A protein surface that mixes charge with grease sets a binder two jobs at once: it must cover the nonpolar patches while leaving the polar groups beside them with either a partner or access to water. The largely helical site considered here, on a stress-response A/B barrel domain-containing protein from Actinomycetes, is such a surface.

Target sequence: MIYHGNRFTFRPGVPREQLDQALESLRNQGRAIPSVRSFVVGRDHGGEFEWGATFVIDDLDGYWEYLVHPSHLHTDRVGLPLVDRFESFDITDDPDPEFGAKVAALHRRRFESDPELTALITGLGSYTGSGAPAPRQG

Starting minibinder, 79 residues: MSRRRNRRGRPLTPEERQAALEELSEFIDIDKEEVAAGKITEEQFQAAVKLYRKATFEYLALTGPANKEEREALRRLIQ

Modelled complex:
């Protein structure tokens, strides 16, 4: 079982209508993506971020289905331009010591296959954590 | 080369595959309204449509290559 999530803070001055649209798109992921068992989207408490989401997914096959689903891409398009700081996390009971590297590789595969998506993530003020892109090679 | 299907991935039902095509159509319609409202440019819209189509093809391919009808539907929705 994988608890995949994000923590984020919106840029100053983003209109309320756009924030609400981005949050609703994020909730749509949880309702529309078949590999998501349950989800939460709301305020993040106790840390440096303002908002967060968590999606429960069975395994890495379901994770890839989530990553490539058009509802996830829609959230990236409408949401990422509004976001300043972005962190991803993946908490799992999978004992594989390579789990984190496999998650990073799935995200890298998605970004490298999509120059337009890569442009969206380079607009973030910061992007850290389990899904963050690897440094460019050579 | 065609994308290899993971043996652990569950097959999508015909309903789930159809729902992915319907969501693509909905996202395209939403983005057309954003162009009309001046929230995005026509160029940004065309870039988004390319991403949605590619994402939908990759999603369908995880459980089997997109069949001829699905490929035609994706082509029609974008045109």
């Amino acid at each position: 079982m994988i608890y995949h999530g994000n923590r984020f803070t919106f840029r100053p001055g983003v209109p309320r209508e756009q924030l609400d649209q981005a949050l609703e798109s994020l909730r749509n992921q949880g309702r529309a993506i078949p590999s998501v068992r349950s989800f939460v989207v709301g305020r993040d408490h106790g840390g440096e971020f303002e908002w967060g989401a968590t999606f429960v997914i069975d395994d890495l096959d379901g994770y890839w289905e989530y990553l490539v689903h058009p509802s996830h891409l829609h959230t990236d398009r409408v949401g990422l331009p509004l976001v300043d700081r972005f962190e991803s996390f993946d908490i799992t009971d999978d004992p594989d010591p390579e789990f984190g590297a496999k998650v990073a590789a799935l995200h890298r595969r998605r970004f490298e296959s999509d120059p337009e998506l890569t442009a969206l993530i380079t607009g973030l003020g910061s992007y850290t954590g389990s899904g963050a892109p690897a440094p460019r090679q050579g | 080369m065609s994308r290899r299907r993971n043996r652990r991935g569950r097959p999508l039902t015909p309903e789930e595959r159809q729902a992915a095509l319907e969501e693509l159509s909905e996202f395209i319609d939403i983005d057309k309204e954003e162009v009309a409202a001046g929230k995005i440019t026509e160029e940004q819209f065309q870039a988004a449509v390319k991403l949605y189509r590619k994402a939908t093809f990759e999603y369908l391919a995880l459980t089997g290559p997109a069949n001829k009808e699905e490929r035609e539907a994706l082509r029609r929705l974008i045109q």

Every structure and binding outcome below comes from computation, and none has been measured. Each variant is built on, and compared with, the best design so far, called the reference.

Q: The starting binder has no reliably modelled position on the target, so its loop residue Arg8 and first-helix Glu23 have no assignable partners. Do R8L and E23F together leave predicted affinity intact?

A: Yes, it is about the same. Two new hydrophobic side chains still yield no convincing complex, and neither is kept.

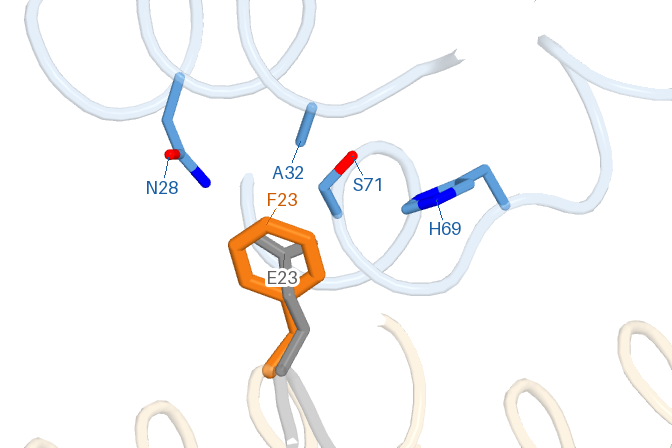
Binder substitution E23F near target Asn28, Ala32, His69 and Ser71, with the old side chain gray, the new one orange and target residues blue. Only one of the repeated predictions is pictured each time, with dashes for its possible hydrogen bonds; the text follows the consensus of the predictions, so the two can differ.

Q: Binder Asn6 lies in the opening loop, also without a defined partner. Does N6P strengthen or weaken the predicted complex?

A: It does neither. Proline restricts the backbone, but the binder's placement stays uncertain and the reference stands.

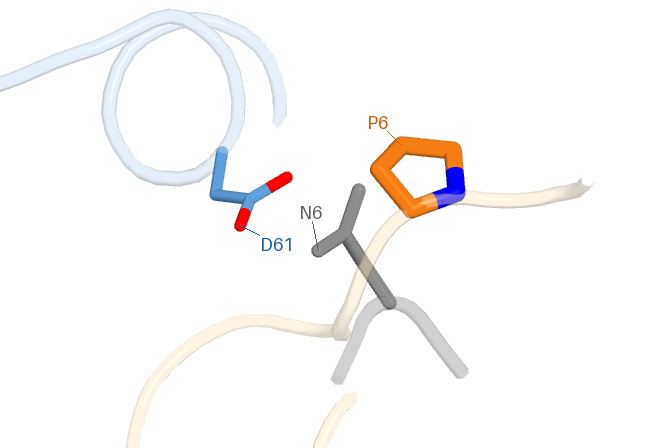
Binder substitution N6P, with target Asp61.

Q: Tyr59, in the binder's second helix, has no trustworthy contacts either. Is predicted binding preserved, improved or reduced following Y59R?

A: Reduced, so tyrosine stays. An aromatic ring gives way to a flexible cation, but without a dependable structure the cause is unclear.

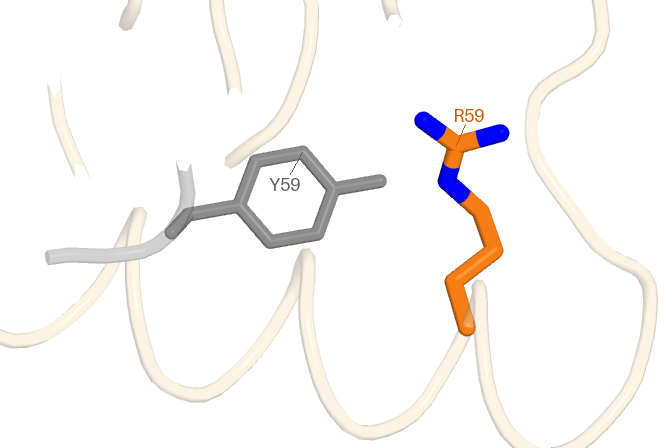
Y59R, with the old binder overlaid on the new pose and no target residue near enough to draw.

Q: Binder Asp31 sits in the first helix, its partners likewise undefined. Does D31Q leave predicted affinity intact?

A: No, it drops, and the substitution is discarded. The negative charge may matter, though neither design docks clearly enough to show how.

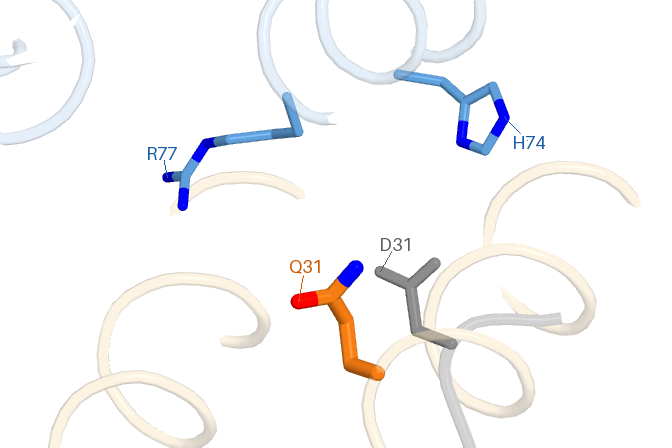
Binder substitution D31Q, with target His74 and Arg77.

Q: Lys39 occupies the loop between the binder's first two helices, with no established contact. Does K39Y strengthen or weaken the modelled complex?

A: It strengthens it greatly, and this variant becomes the reference. The binder now takes a definite position, with Tyr39 lying against target Pro15, Glu17 and Gln18 and hydrogen bonding to Glu17. Tyrosine plausibly suits this patch because its ring covers proline and side-chain carbons while its hydroxyl can satisfy a polar partner.

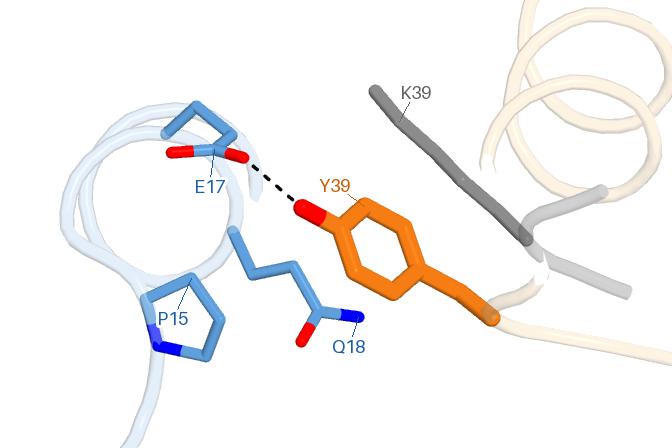
Binder substitution K39Y, with target Pro15, Glu17 and Gln18.

Q: In the new reference, binder Asp31 forms a salt bridge with target Arg77. Is predicted binding preserved, improved or reduced following D31H?

A: Sharply reduced, and the binder no longer docks reliably. A mostly neutral histidine cannot replace the carboxylate opposite arginine, a likely explanation that also fits the earlier glutamine result. Asp31 stays.

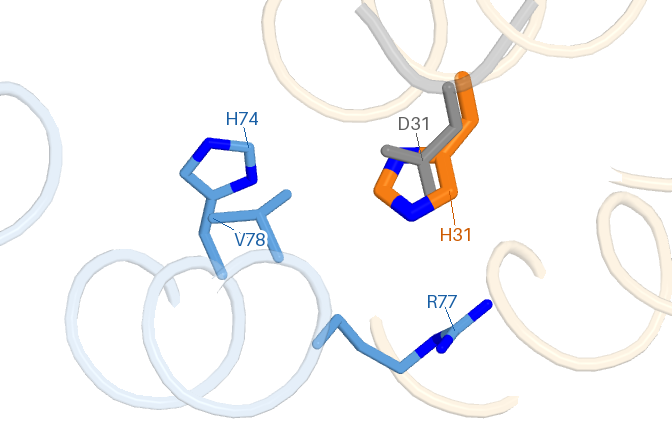
Binder substitution D31H, with target His74, Arg77 and Val78.

Q: Arg10, in the binder's opening loop, only grazes target Pro34. Does R10A leave computed affinity intact?

A: Yes, essentially. Ala10 has no persistent contact, the binder shifts, and its Tyr59 leaves target Glu65. The arginine appears dispensable, but removing it gains nothing and the reference is unchanged.

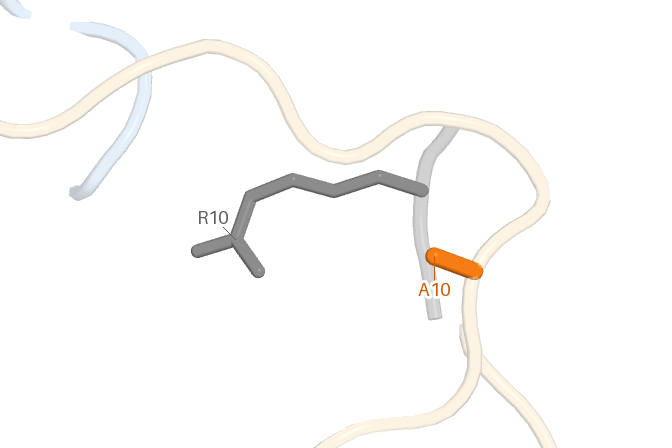
R10A, with the old binder overlaid on the new pose and no target residue within drawing range.

Q: On the binder's first helix, Glu16 rests against target Pro34, while Glu34 hydrogen bonds to target Gln21 and pairs with Arg77. Do E16K and E34F strengthen or weaken the predicted complex?

A: They weaken it greatly and are dropped. Lys16 still meets Pro34, and Phe34 lies against target Gln18, Gln21 and Val78. However, Arg77 loses its salt bridges to binder positions 31 and 34 and its hydrogen bond from binder Tyr52. That disruption is the likely cost, although the two substitutions are not separated.

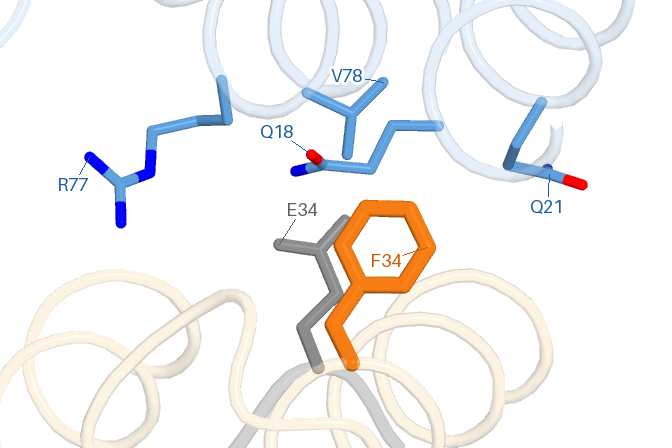
Binder substitution E34F, with target Gln18, Gln21, Arg77 and Val78.

Q: Binder Asp31 pairs with target Arg77, and binder Tyr59 covers target Glu65, His69 and Pro70. Is predicted binding preserved, improved or reduced following D31Q with Y59I?

A: Heavily reduced, so neither is kept. The binder docks differently: Gln31 touches target Ala119 and hydrogen bonds to Thr122, while Ile59 meets target Arg11, Gly13 and Val14. Losing a charge and a ring together probably undermines the original arrangement, but the blame cannot be divided.

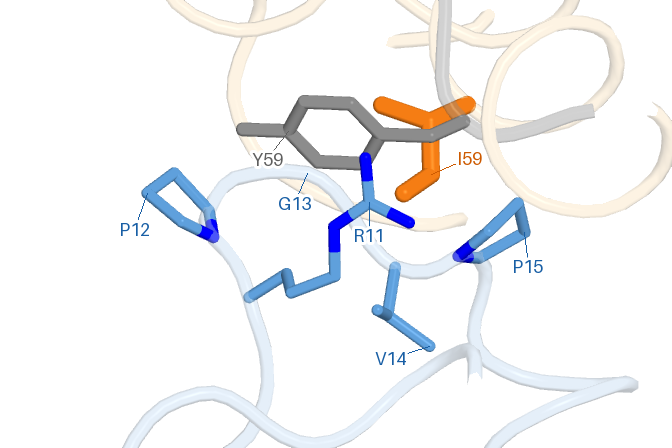
Y59I, with the old binder overlaid on the new pose beside target Arg11, Pro12, Gly13, Val14 and Pro15.

Q: Tyr52, on the binder's second helix, nestles against target Leu73, His74 and Arg77 and hydrogen bonds to that arginine. Does Y52N leave predicted affinity intact?

A: No, it falls steeply, and no dependable complex remains. Asparagine can form hydrogen bonds but presumably lacks the reach and broad surface needed here. Tyr52 stays.

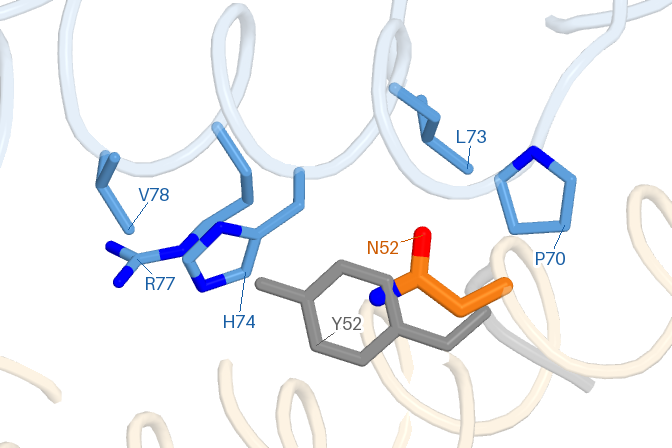
The Y52N variant overlaid on the earlier design's pose, with target Pro70, Leu73, His74, Arg77 and Val78.

Q: Binder Glu16 leans on target Pro34. Does E16Q strengthen or weaken the modelled complex?

A: It does neither, and the reference stands. Gln16 only brushes Pro34, suggesting that neither the charge nor close contact matters much at this position.

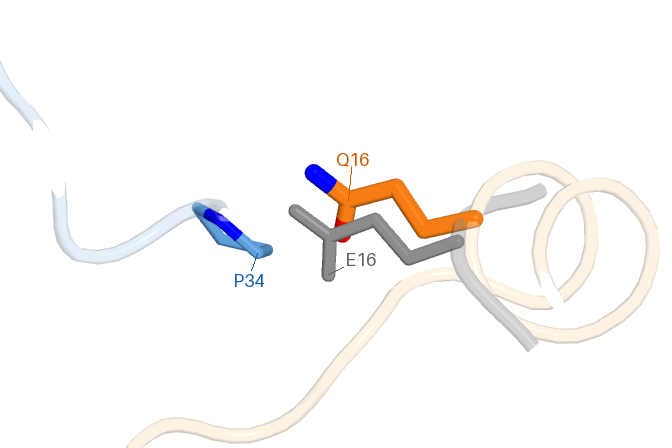
Binder substitution E16Q, with target Pro34.

Q: Binder Glu23 hydrogen bonds to target Asn28 and Ser71. Is predicted binding preserved, improved or reduced following E23L?

A: Improved, and E23L joins K39Y in the reference. Leu23 makes only light contact with target Asn28, Ala32, His69 and Ser71, and binder Tyr59 leaves target Glu65, so the contacts do not readily explain the gain. Perhaps glutamate's hydrogen bonds fail to repay the cost of stripping water from its charge. Phenylalanine brought no gain here earlier, but it came with R8L in a binder lacking a settled position.

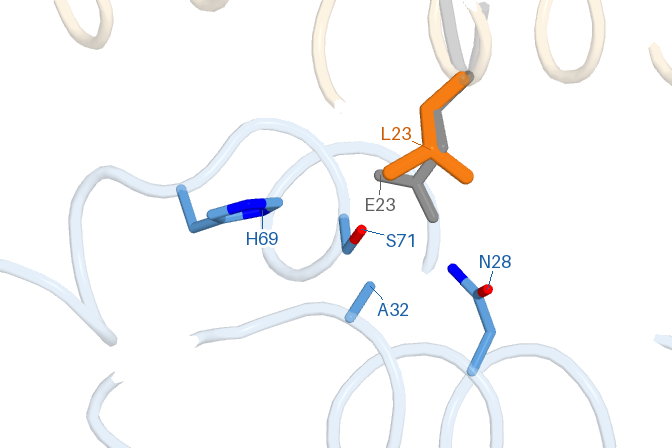
Binder substitution E23L, with target Asn28, Ala32, His69 and Ser71.

Q: Binder Glu34 engages target Gln21 and Arg77, while Ala37, a turn further along the helix, skims target Glu17. Do E34L and A37D leave computed affinity intact?

A: No, it drops sharply, and both are discarded. Leu34 hardly reaches target Val78, and Asp37 finds no lasting partner. Binder Asp31 and Tyr52 lose their polar bonds to Arg77, and Tyr39 no longer lies against Glu17. New contacts from binder Leu23 to target Ala32 and binder Leu51 to Arg77 apparently cannot compensate.

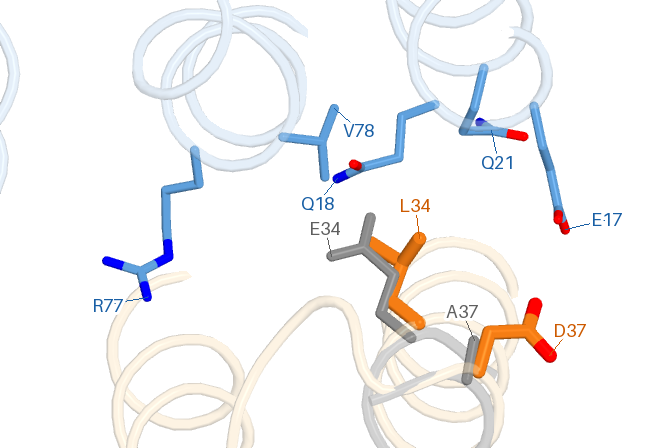
Binder substitutions E34L and A37D, with target Glu17, Gln18, Gln21, Arg77 and Val78.

Q: Does E34L alone, replacing the binder's link to target Gln21 and Arg77, strengthen or weaken the predicted complex?

A: It weakens it, though less than the pair does, and Glu34 stays. Leu34 settles against target Val78, and binder Leu23 and Leu51 gain the same contacts, but Asp31 and Tyr52 again lose their bonds to Arg77. As the phenylalanine variant also suggests, Glu34 seems to support a whole polar network. The comparison implies that A37D adds its own penalty alongside Leu34, perhaps by repelling target Glu17.

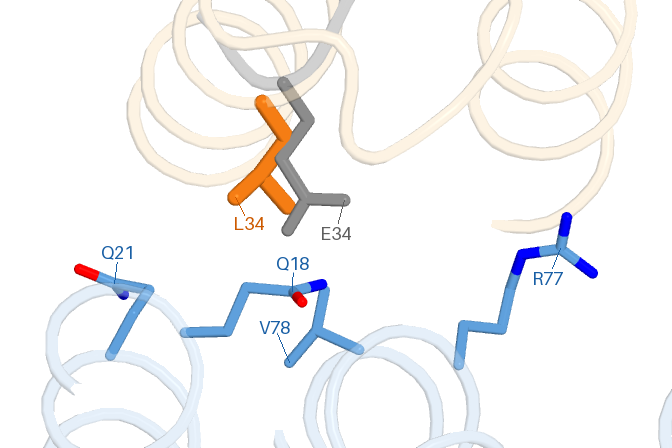
Binder substitution E34L, with target Gln18, Gln21, Arg77 and Val78.

Q: Binder Tyr39 covers target Pro15, Glu17 and Gln18, with a hydrogen bond to Glu17. Is predicted binding preserved, improved or reduced following Y39A?

A: Reduced, so tyrosine remains. Ala39 just grazes Gln18, and binder Ile30 leaves target Gln21, although binder Ala55 gains contact with target Leu73. The benefit of K39Y therefore seems to come at least partly from tyrosine itself, beyond the removal of lysine.

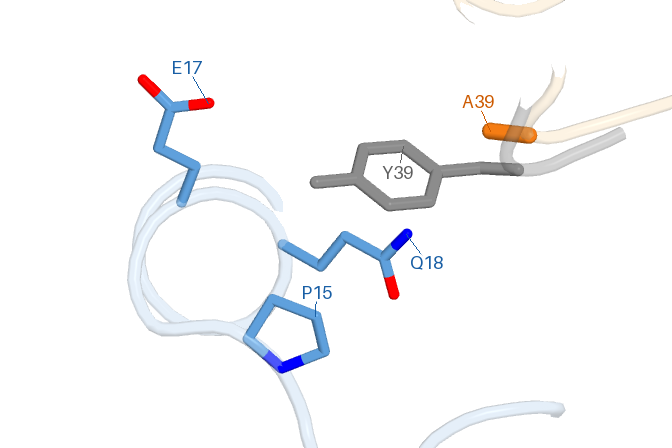
Binder substitution Y39A, with target Pro15, Glu17 and Gln18.

Q: Thr56, on the binder's second helix, makes glancing contact with target Pro70. Does T56F leave predicted affinity intact?

A: No, it falls a long way, and Thr56 stays. Phe56 still only skims Pro70. Elsewhere, binder Lys50 gains a salt bridge to target Glu116, and binder Ala55 and Glu58 meet target Leu73 and Val68, respectively. These additions do not explain the loss, though the bulky ring may disturb how the helix sits.

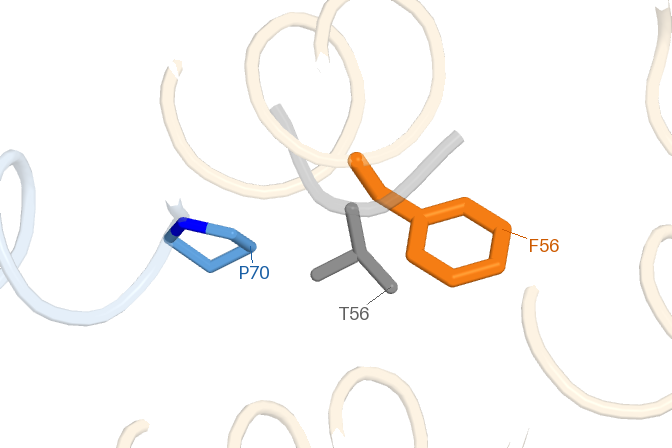
Binder substitution T56F, with target Pro70.

Q: Leu77 and Ile78, in the binder's third helix, have no consistent contact with the target. Do L77A and I78V strengthen or weaken the modelled complex?

A: They do neither and are not carried forward. The smaller side chains also stay clear of the target, which probably explains the tolerance.

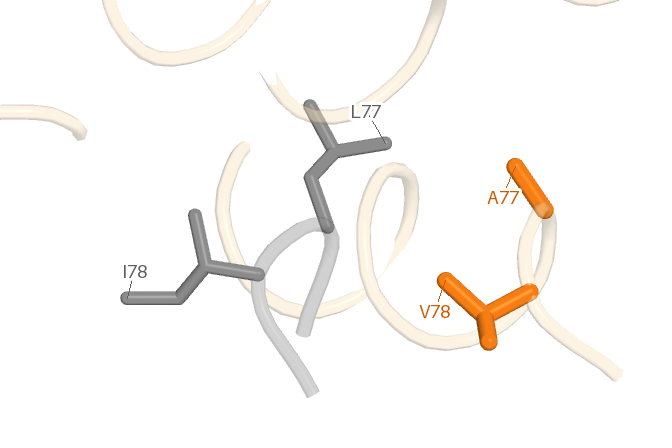
L77A and I78V, with the old binder overlaid on the new pose and no target residue close enough to show.

Q: Ala47 and Thr63, toward opposite ends of the binder's second helix, also lack regular target partners. Is predicted binding preserved, improved or reduced following A47M with T63L?

A: Improved, and both enter the reference. Met47 lies against target Glu116, Leu63 brushes target Glu65, and binder Leu23 closes on target Ala32. Longer nonpolar side chains may cover the carbon stems of those glutamates, but neither substitution can be credited alone.

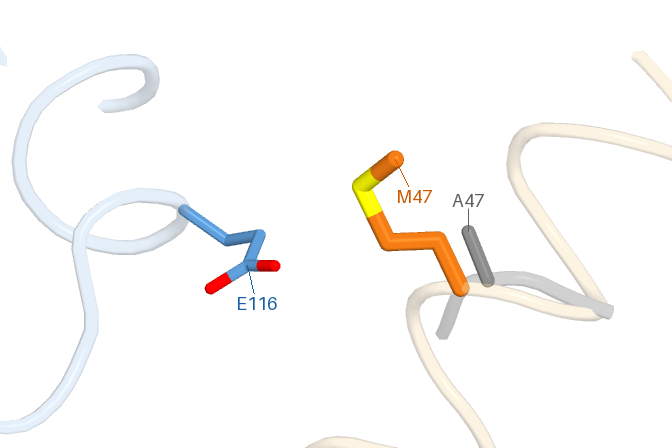
Binder substitution A47M, with target Glu116.

That variant is the best design overall. It carries E23L, K39Y, A47M and T63L, has a confidently modelled interface, and is predicted to bind far better than the start.

Final sequence: MSRRRNRRGRPLTPEERQAALELLSEFIDIDKEEVAAGYITEEQFQMAVKLYRKATFEYLALLGPANKEEREALRRLIQ

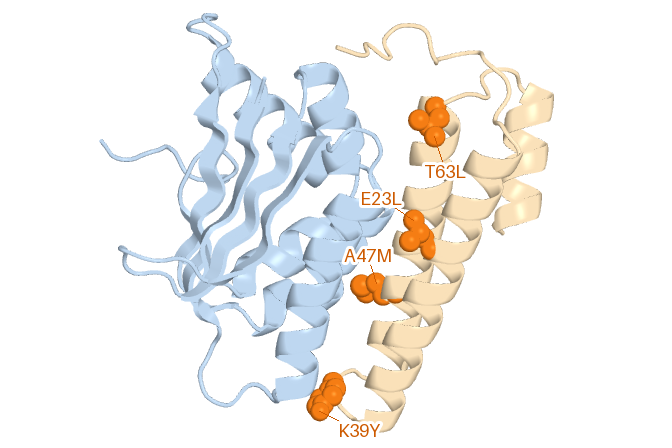
The whole final complex, with the target pale blue, the binder pale orange and side chains that differ from the start as orange spheres.

The predictions favor a binder that surrounds target Arg77 with polar partners: acids at positions 31 and 34 for salt bridges, and tyrosine at 52 for a hydrogen bond and ring contact with target Leu73 and His74. They also favor tyrosine at 39, against target Pro15, Glu17 and Gln18. In the final model, binder Phe27 and Tyr59 add aromatic cover around target Pro70, and binder Arg3 and Lys54 pair with target Asp59 and Asp114, although only Tyr59 among these four is varied.

Around that center, the predictions prefer leucine at binder position 23, methionine at 47 together with leucine at 63, and threonine over a bulky ring at 56. They argue against neutralizing Asp31, trading Glu34 for a hydrophobic side chain, shrinking Tyr39 or Tyr52, and probably against removing the ring at 59 or placing an acid at 37. Added nonpolar surface is expected to help at selected flanking positions, provided the network around target Arg77 stays whole.